# Design review: an antibody Fv against Gyc89Da

The target was soluble guanylate cyclase 89Da (Gyc89Da) from Drosophila melanogaster.

Target sequence: MYGMLYESVQHYVQEEYGVDIWRKVCHIIDCKHNSFKTHQIYPDKLMPDIAEALSACTGESFDFCMNFFGRCFVRFFSNFGYDKMIRSTGRYFCDFLQSIDNIHLIMRFTYPKMKSPSMQLTNMDDNGAVILYRSSRTGMSKYLIGQMTEVAREFYGLEIKAYVIESQNDISGGTAGPIKLTDGPLTVIVKYRLDFD

Starting Fv, numbered sequentially along each chain: VH: EVQLVESGGGLVQPGGSLRLSCAASGFTFSSYWMHWLRQVPGKGPVWVSRIYSSGKRTGYADSVRGRFTISRDNANNTLFLQMNSLRADDTALYFCARTYKFHWYFDYWGQGTPVTVSS VL: EIVLTQSPVTLSVSPGERVTLSCRASQSVASYLAWYQQKLGQGPRLLIYKASTRATDIPARFSGSGSETEFTLTISSLQSEDFAVYYCFQWYKWPTTFGQGTKLEIK

Modelled complex:
Amino acid sequence: MYGMLYESVQHYVQEEYGVDIWRKVCHIIDCKHNSFKTHQIYPDKLMPDIAEALSACTGESFDFCMNFFGRCFVRFFSNFGYDKMIRSTGRYFCDFLQSIDNIHLIMRFTYPKMKSPSMQLTNMDDNGAVILYRSSRTGMSKYLIGQMTEVAREFYGLEIKAYVIESQNDISGGTAGPIKLTDGPLTVIVKYRLDFD
Amino acid sequence: EVQLVESGGGLVQPGGSLRLSCAASGFTFSSYWMHWLRQVPGKGPVWVSRIYSSGKRTGYADSVRGRFTISRDNANNTLFLQMNSLRADDTALYFCARTYKFHWYFDYWGQGTPVTVSS
Amino acid sequence: EIVLTQSPVTLSVSPGERVTLSCRASQSVASYLAWYQQKLGQGPRLLIYKASTRATDIPARFSGSGSETEFTLTISSLQSEDFAVYYCFQWYKWPTTFGQGTKLEIK
Repeated sequence: MYGMLYESVQHYVQEEYGVDIWRKVCHIIDCKHNSFKTHQIYPDKLMPDIAEALSACTGESFDFCMNFFGRCFVRFFSNFGYDKMIRSTGRYFCDFLQSIDNIHLIMRFTYPKMKSPSMQLTNMDDNGAVILYRSSRTGMSKYLIGQMTEVAREFYGLEIKAYVIESQNDISGGTAGPIKLTDGPLTVIVKYRLDFD
Repeated sequence: EVQLVESGGGLVQPGGSLRLSCAASGFTFSSYWMHWLRQVPGKGPVWVSRIYSSGKRTGYADSVRGRFTISRDNANNTLFLQMNSLRADDTALYFCARTYKFHWYFDYWGQGTPVTVSS
Repeated sequence: EIVLTQSPVTLSVSPGERVTLSCRASQSVASYLAWYQQKLGQGPRLLIYKASTRATDIPARFSGSGSETEFTLTISSLQSEDFAVYYCFQWYKWPTTFGQGTKLEIK
């Protein structure tokens, strides 16, 4: 993952829990990175490792930490102008949902090694939407839910409940222990339901 | 002067319920994280539950999750612990304590309120 | 869970003596260790935090030292009001935990 994702985590962990919590997290995972470089690639495993350490330091669940990190990334968007790009997708949250794959293509101009998921709006009604997610990464469902929930709230003033309704080749974070992120031929397929308020 | 005063303890049968209160004064209550801890005589305190400043986020020890509910009323400077499905091993002296944001250690405690769960 | 083991369990001493209490952690807690004093019928009182920093209004006769797994609390000249139970406490990892206590009693 690009360092921009880990910069967002560091920033908002320090803001929410304090600098001493971040120091403990780094000590637990034996982090050799004093700071993250926005355009540098870091191991994908670093994200769940930070979540596990933060969970150990604070008593928050692993799933809560991963969700929080997804929200951190969305909050970090204004530092890079992505808030303007999201607002340009249309007036309604479903306009954004239909545009996610195009947003990822545009971001590859700046981040050419980005491994983005496929995000397809497959169903929409008055009460919500269904997203079909495809990726090479396992264990990202709570992170993605955090991202979608935060985008809906921050950019559209919409409270949503997002949850997994089907999954294939993914791992359950809350009951399976430490997440093992793999980059292999298996495609992770997850169907998300988004309930609108 | 900082004060934390617990109340609402007593004798209750297994499966019963109690609601503890903690009245706070002498500080800006809404700026602090609040906790409940409990202590069996002859042993160290044990953390039970935490509530963040706004009251929207909470945490629980595994032994009480699903049975106990922490809440706060920032307008009246009061912390609460609703204890349901009580067991004999919940018998203890219950303290409220505060944490200044980001410090993660308890800087002030109340005097405690006793809870006895026995048939 | 991090276990804090205090020694001695009970210490009988006279006023004016120098007292040293020990706390051993089952794993490193870096310097995220505090000391509390508890008198009968009272809540714990914070004495020392971050291993060696005195809390507000704590007399200079109280001092803390140590790091990682081994910590000490020293009372340089015991006063009559210092007879109490003393607990060490860590907040390095959750769940945060206390030691079993050292009871300091008059000889």

All structures and binding outcomes here were computed predictions, and none was checked by experiment.

## 1. Light-chain Ala30 to arginine

The first variant had arginine in place of light-chain Ala30, a CDR-L1 residue with no stable target contact. With this edit, predicted affinity fell far below that of the parent, the starting Fv. No reliable pose emerged, so contacts could not explain the drop.

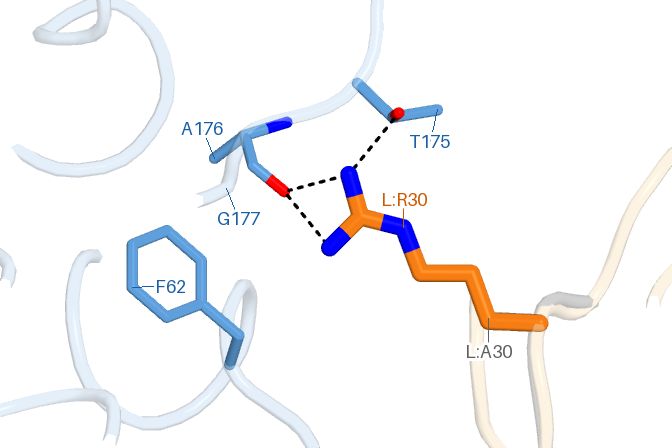
Light-chain Ala30 (gray) and its arginine replacement (orange), with the parent overlaid on the new pose and target Phe62, Thr175, Ala176 and Gly177 in blue. These views use one predicted model apiece and draw its polar contacts as dashes; the text counts only contacts that most of the models share.

## 2. Light-chain Ala30 to serine

Serine went in place of the same light-chain Ala30. Predicted binding barely moved, and alanine stayed. Serine grazed target His27, and light-chain Tyr32 gained a hydrogen bond to target Asp20, but apparently neither added much.

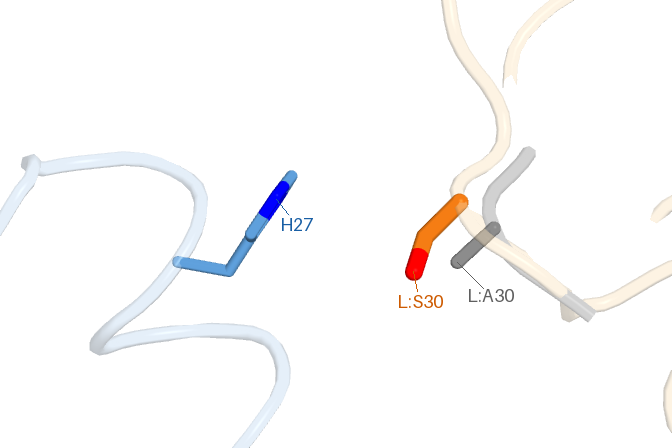
Serine in place of light-chain Ala30, with target His27.

## 3. Heavy-chain Tyr52 to leucine

This variant had leucine in place of heavy-chain Tyr52, which lay against target Tyr17 and hydrogen-bonded to target Glu60 from CDR-H2. The edit loosened the modelled grip and was dropped. Leucine kept neither contact, and heavy-chain Trp104 lost its hydrogen bond to the target Tyr17 backbone. The site probably needed tyrosine's flat ring and polar tip.

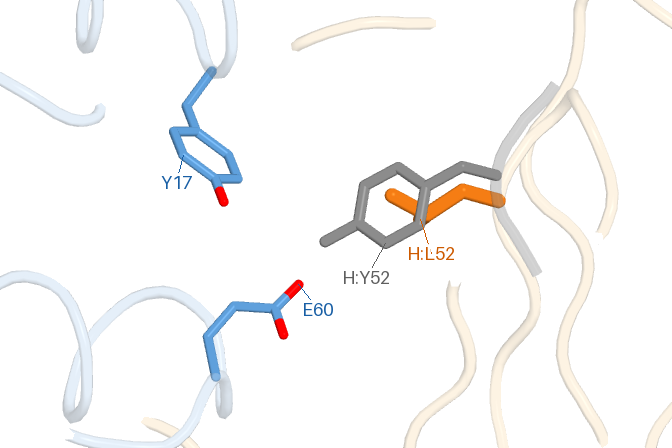
Leucine in place of heavy-chain Tyr52, with target Tyr17 and Glu60.

## 4. Light-chain Ala30 to aspartate

Aspartate was tried in place of light-chain Ala30, which had no lasting partner. The variant was predicted to bind slightly more tightly and became the parent. Aspartate formed no stable contact either. Longer-range attraction to nearby target Arg23 would fit a position where an acid helped, serine was neutral and arginine hurt.

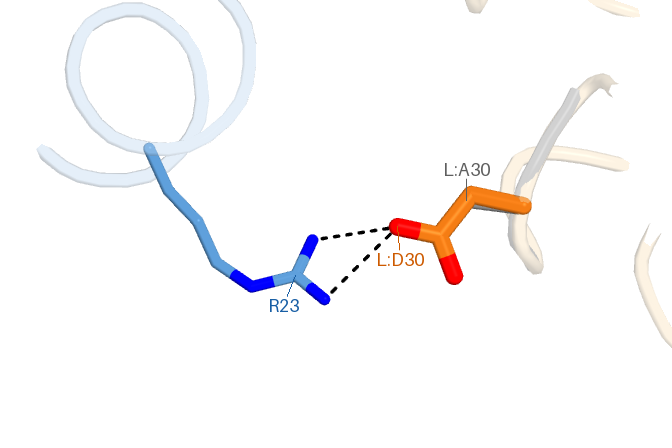
Aspartate in place of light-chain Ala30, with target Arg23.

## 5. Light-chain Tyr32 to glutamate

Glutamate went in place of light-chain Tyr32, whose ring in CDR-L1 rested on Asp20 and Lys24 of a target helix. Relative to the parent, the computed interaction was weaker, so tyrosine stayed. Glutamate formed a salt bridge with target Lys24, but that probably could not repay the lost packing and an added negative charge near target Asp20.

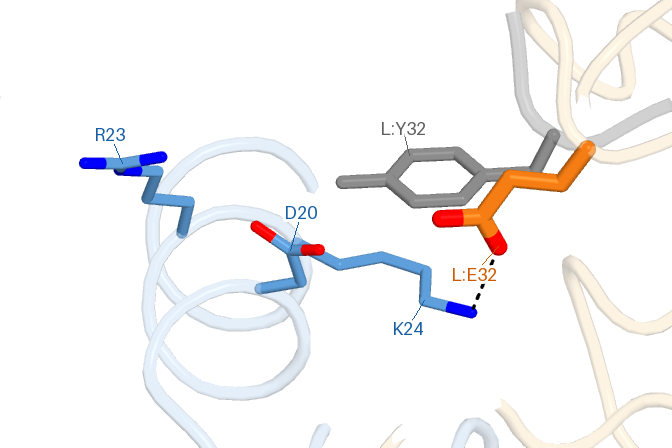
Glutamate in place of light-chain Tyr32, with target Asp20, Arg23 and Lys24.

## 6. Heavy-chain Tyr52 to tryptophan

This variant carried tryptophan in place of heavy-chain Tyr52, the partner of target Tyr17 and Glu60. Predicted affinity fell steeply, and the edit was discarded. The Fv could not be placed with confidence. Together with the leucine result, this suggested a need for tyrosine's particular size and hydroxyl.

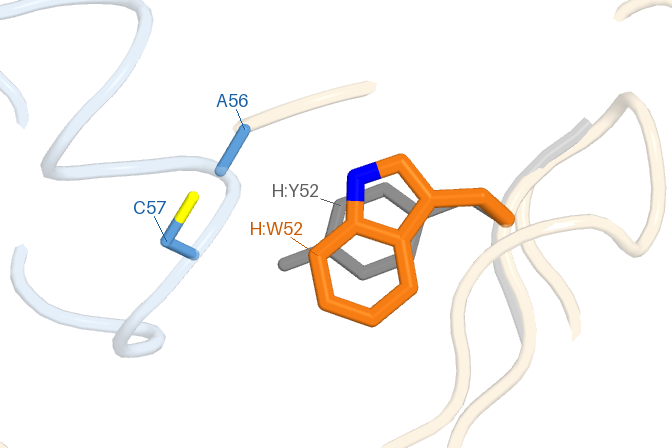
Tryptophan in place of heavy-chain Tyr52, with the parent overlaid on the new pose and target Ala56 and Cys57 drawn.

## 7. Light-chain Trp94 to lysine

Lysine went in place of light-chain Trp94 in CDR-L3, which covered target Thr58 and Gly59 and made a backbone-to-backbone hydrogen bond with target Ala56. Expected binding moved sharply downward, and the parent stood. No dependable pose remained, but a flexible, charged side chain was plausibly a poor substitute for a broad ring.

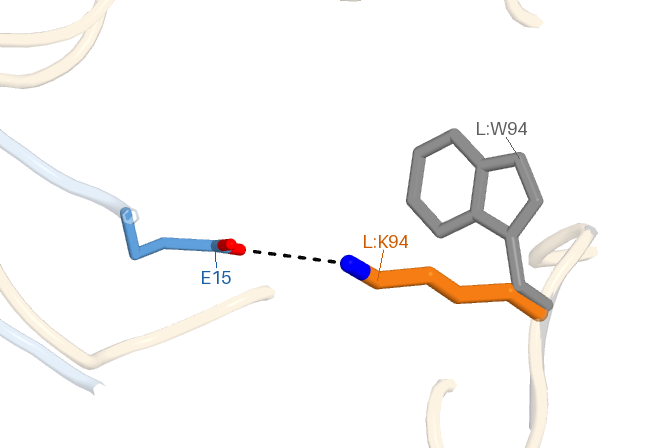
Lysine in place of light-chain Trp94, with the parent overlaid on the new pose and target Glu15 drawn.

## 8. Heavy-chain Gly59 to asparagine

This variant had asparagine in place of heavy-chain Gly59, a CDR-H2 residue without a steady partner. Grafting it onto the parent improved the predicted grip, and it was carried forward. Asparagine hydrogen-bonded to target Glu60, while light-chain Lys93 gained packing on target Ala56. The amide likely helped by offering the carboxylate a donor where glycine had no side chain.

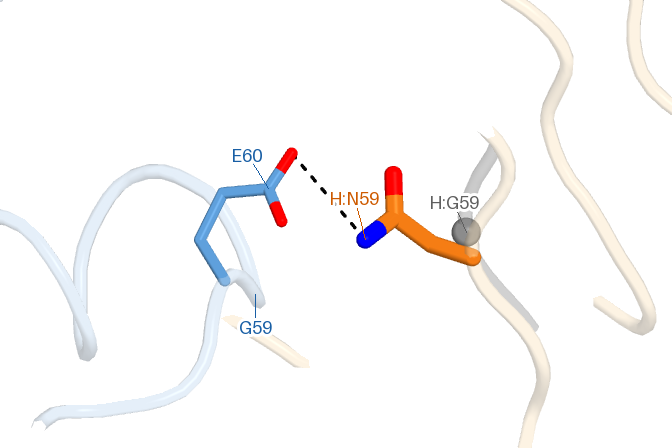
Asparagine in place of heavy-chain Gly59, with target Gly59 and Glu60.

## 9. Light-chain Lys93 to isoleucine

Isoleucine went in place of light-chain Lys93, which leaned on target Ile28 and Ala56 from CDR-L3. The variant was modelled to bind much like the parent and was not kept. Isoleucine only brushed target Lys24, Ile28 and Ala56, perhaps suiting the nonpolar patch in chemistry but lacking reach.

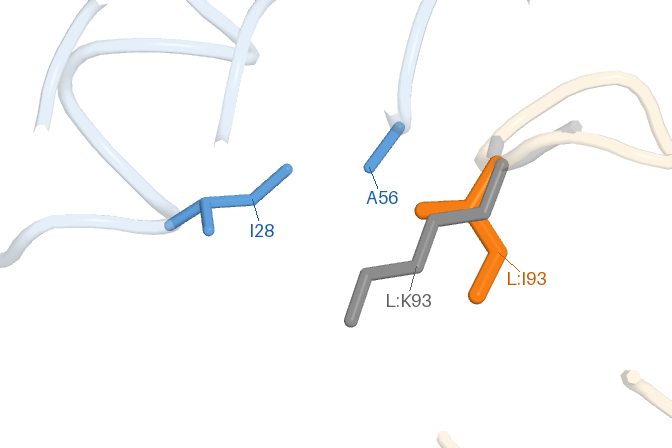
Isoleucine in place of light-chain Lys93, with target Ile28 and Ala56.

## 10. Light-chain Lys93 to phenylalanine

Phenylalanine was tried in place of light-chain Lys93, over the same patch. The predicted interaction was slightly stronger, making this the parent. The ring retained the packing on target Ile28 and Ala56, probably matching lysine's reach without bringing a charge to a nonpolar surface.

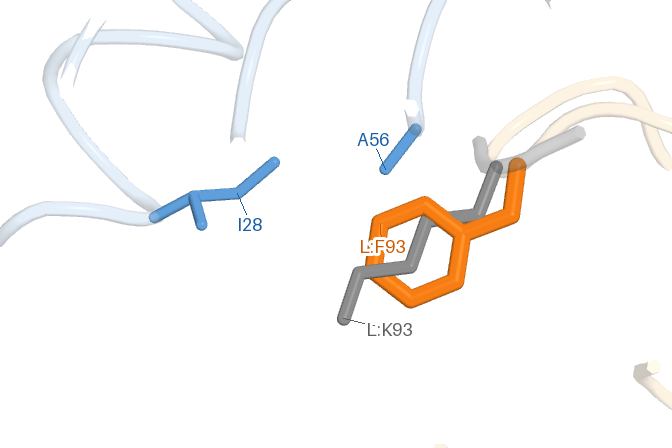
Phenylalanine in place of light-chain Lys93, with target Ile28 and Ala56.

## 11. Heavy-chain Phe102 to valine, light-chain Thr96 to phenylalanine

This variant paired valine in place of heavy-chain Phe102 with phenylalanine in place of light-chain Thr96. The old CDR-H3 ring spanned target Glu15 through Gly18, whereas the CDR-L3 threonine had no stable contact. Predicted affinity held, and neither edit was kept. Valine reached only target Tyr17 and Gly18, and the new phenylalanine skimmed target Cys57. Small losses and gains may have cancelled.

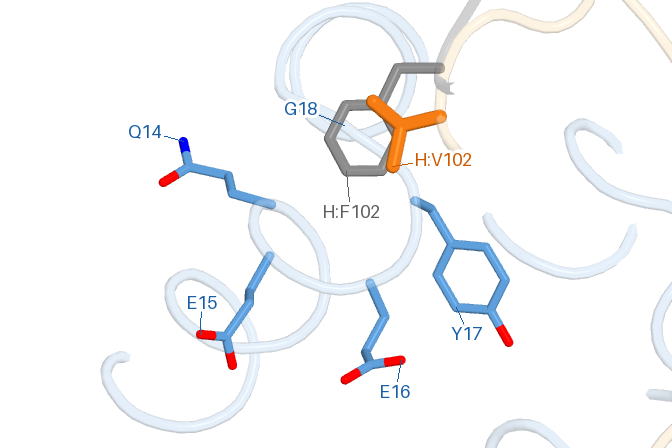
Valine in place of heavy-chain Phe102, with target Gln14 through Gly18.

## 12. Light-chain Lys50 to arginine, Trp94 to tyrosine

Arginine went in place of light-chain Lys50, the CDR-L2 salt-bridge partner of target Asp20, and tyrosine in place of light-chain Trp94, over target Thr58 and Gly59. Computed binding showed no real shift, so the parent remained. Arginine preserved the salt bridge, while tyrosine kept tryptophan's contacts and added target Cys57. Both edits apparently conserved the chemistry that mattered.

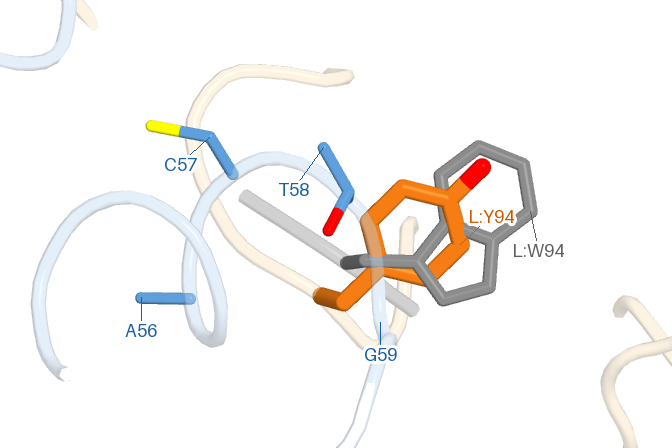
Tyrosine in place of light-chain Trp94, with target Ala56 through Gly59.

## 13. Heavy-chain Phe102 to glycine, light-chain Thr96 to tyrosine

Glycine went in place of heavy-chain Phe102, which covered target Glu15 through Gly18, and tyrosine in place of the unengaged light-chain Thr96. Together they slightly improved the modelled grip, and both were kept. Glycine hardly reached the target, although heavy-chain Trp33 now packed against target Tyr17. The new tyrosine hydrogen-bonded to target Lys24 and the target Cys57 backbone. Its hydroxyl, absent from phenylalanine, may have helped, but neither edit was tested alone.

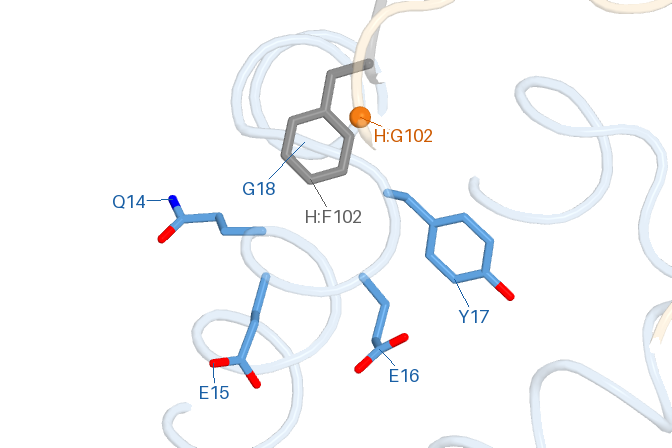
Glycine in place of heavy-chain Phe102, with target Gln14 through Gly18.

## 14. Light-chain Tyr32 to tryptophan, Trp91 to tyrosine

This variant had tryptophan in place of light-chain Tyr32, which rested on target Asp20 and Lys24, and tyrosine in place of light-chain Trp91, whose backbone hydrogen-bonded to that lysine. It was predicted to bind slightly more tightly and became the parent. Both positions kept their contacts. Light-chain Tyr92 gained a hydrogen bond to target His27 and packing on target Ile28, while it and light-chain Tyr96 lost hydrogen bonds to target Lys24. The rings may have settled more favorably, with neither edit separately creditable.

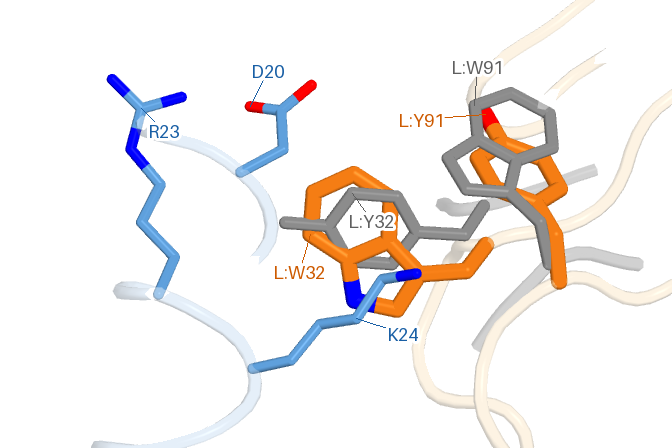
Tryptophan in place of light-chain Tyr32 and tyrosine in place of light-chain Trp91, with target Asp20, Arg23 and Lys24.

## 15. Light-chain Trp94 to valine, Tyr96 to tryptophan

Valine went in place of light-chain Trp94, over target Thr58 and Gly59, and tryptophan in place of light-chain Tyr96, which packed against target Cys57 and hydrogen-bonded to its backbone. The predicted interaction was weaker than the parent's, and both were dropped. Valine kept the old contacts, but the new tryptophan traded target Cys57 for packing on Thr58, and light-chain Tyr92 released target His27 and Ile28. The smaller side chain, the lost hydrogen bonds or both could have been responsible.

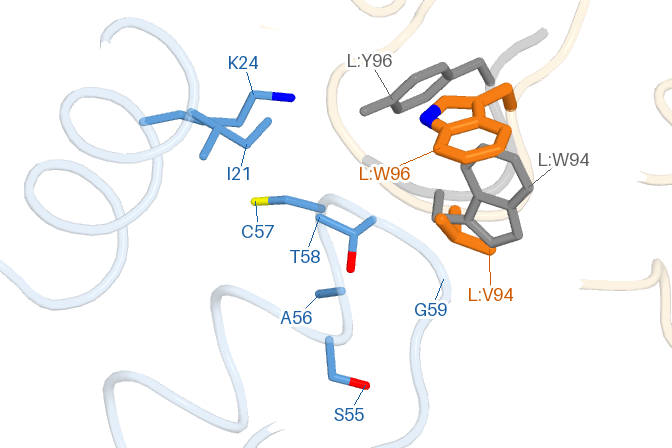
Valine in place of light-chain Trp94 and tryptophan in place of light-chain Tyr96, with target Ile21, Lys24 and Ser55 through Gly59.

## 16. Heavy-chain Arg57 to lysine

Lysine went in place of heavy-chain Arg57 in CDR-H2, which formed a salt bridge with target Glu60 and lay against target Phe64. Predicted affinity held, and arginine stayed. Lysine kept those contacts, adding a salt bridge to target Glu16 and a hydrogen bond to target Tyr17. Losses elsewhere, including the bridge from heavy-chain Arg50 to target Glu60, may have offset these.

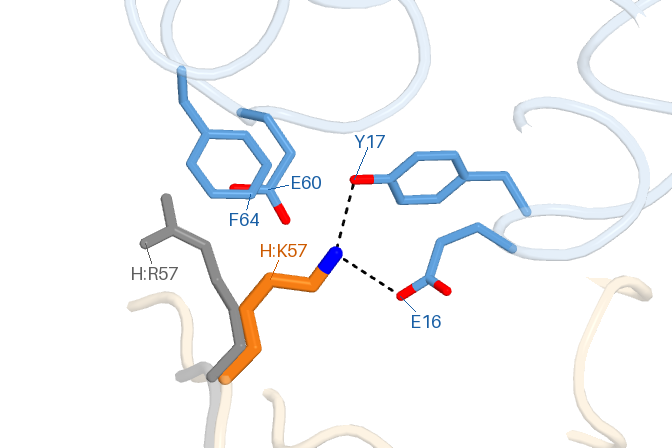
Lysine in place of heavy-chain Arg57, with target Glu16, Tyr17, Glu60 and Phe64.

## The resulting design

Variant 14 was the best overall, with far better predicted binding than the start. It carried heavy-chain Asn59 and Gly102, and light-chain Asp30, Trp32, Tyr91, Phe93 and Tyr96.

Final sequence: VH: EVQLVESGGGLVQPGGSLRLSCAASGFTFSSYWMHWLRQVPGKGPVWVSRIYSSGKRTNYADSVRGRFTISRDNANNTLFLQMNSLRADDTALYFCARTYKGHWYFDYWGQGTPVTVSS VL: EIVLTQSPVTLSVSPGERVTLSCRASQSVDSWLAWYQQKLGQGPRLLIYKASTRATDIPARFSGSGSETEFTLTISSLQSEDFAVYYCFQYYFWPYTFGQGTKLEIK

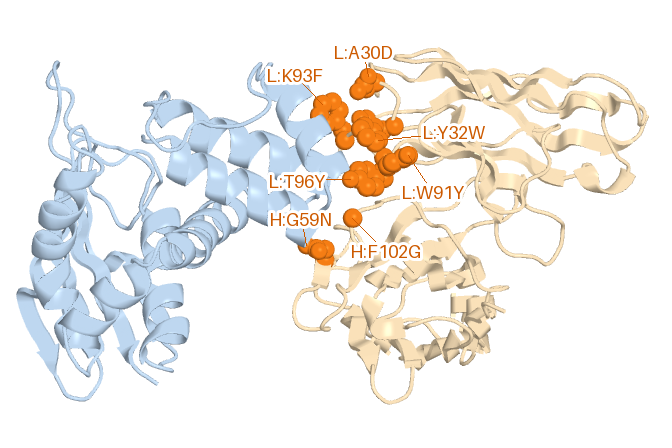
The final complex, with the target pale blue, the binder pale orange and side chains that differ from the start as orange spheres.

## What the predictions favored

The predictions favored surrounding target Glu60 with positive charges and hydrogen-bond donors: heavy-chain Arg50, Tyr52 and Asn59, with arginine or lysine at 57. Heavy-chain Trp33, Tyr52 and Trp104 supplied aromatic packing on target Tyr17, while the ring at heavy-chain 102 was dispensable in the pairs tried.

Among light-chain positions, they favored an acid at 30, a ring at 32 over target Asp20 and Lys24, and a base at 50 facing that aspartate. Light-chain CDR-L3 fared best with Tyr92 and Phe93 against target Ile28, tryptophan or tyrosine at 94 over target Thr58 and Gly59, and Tyr96 reaching the target Cys57 backbone.

They argued against leucine or tryptophan at heavy-chain 52 and, in the light chain, against arginine at 30, glutamate at 32, lysine at 94, and valine at 94 combined with tryptophan at 96.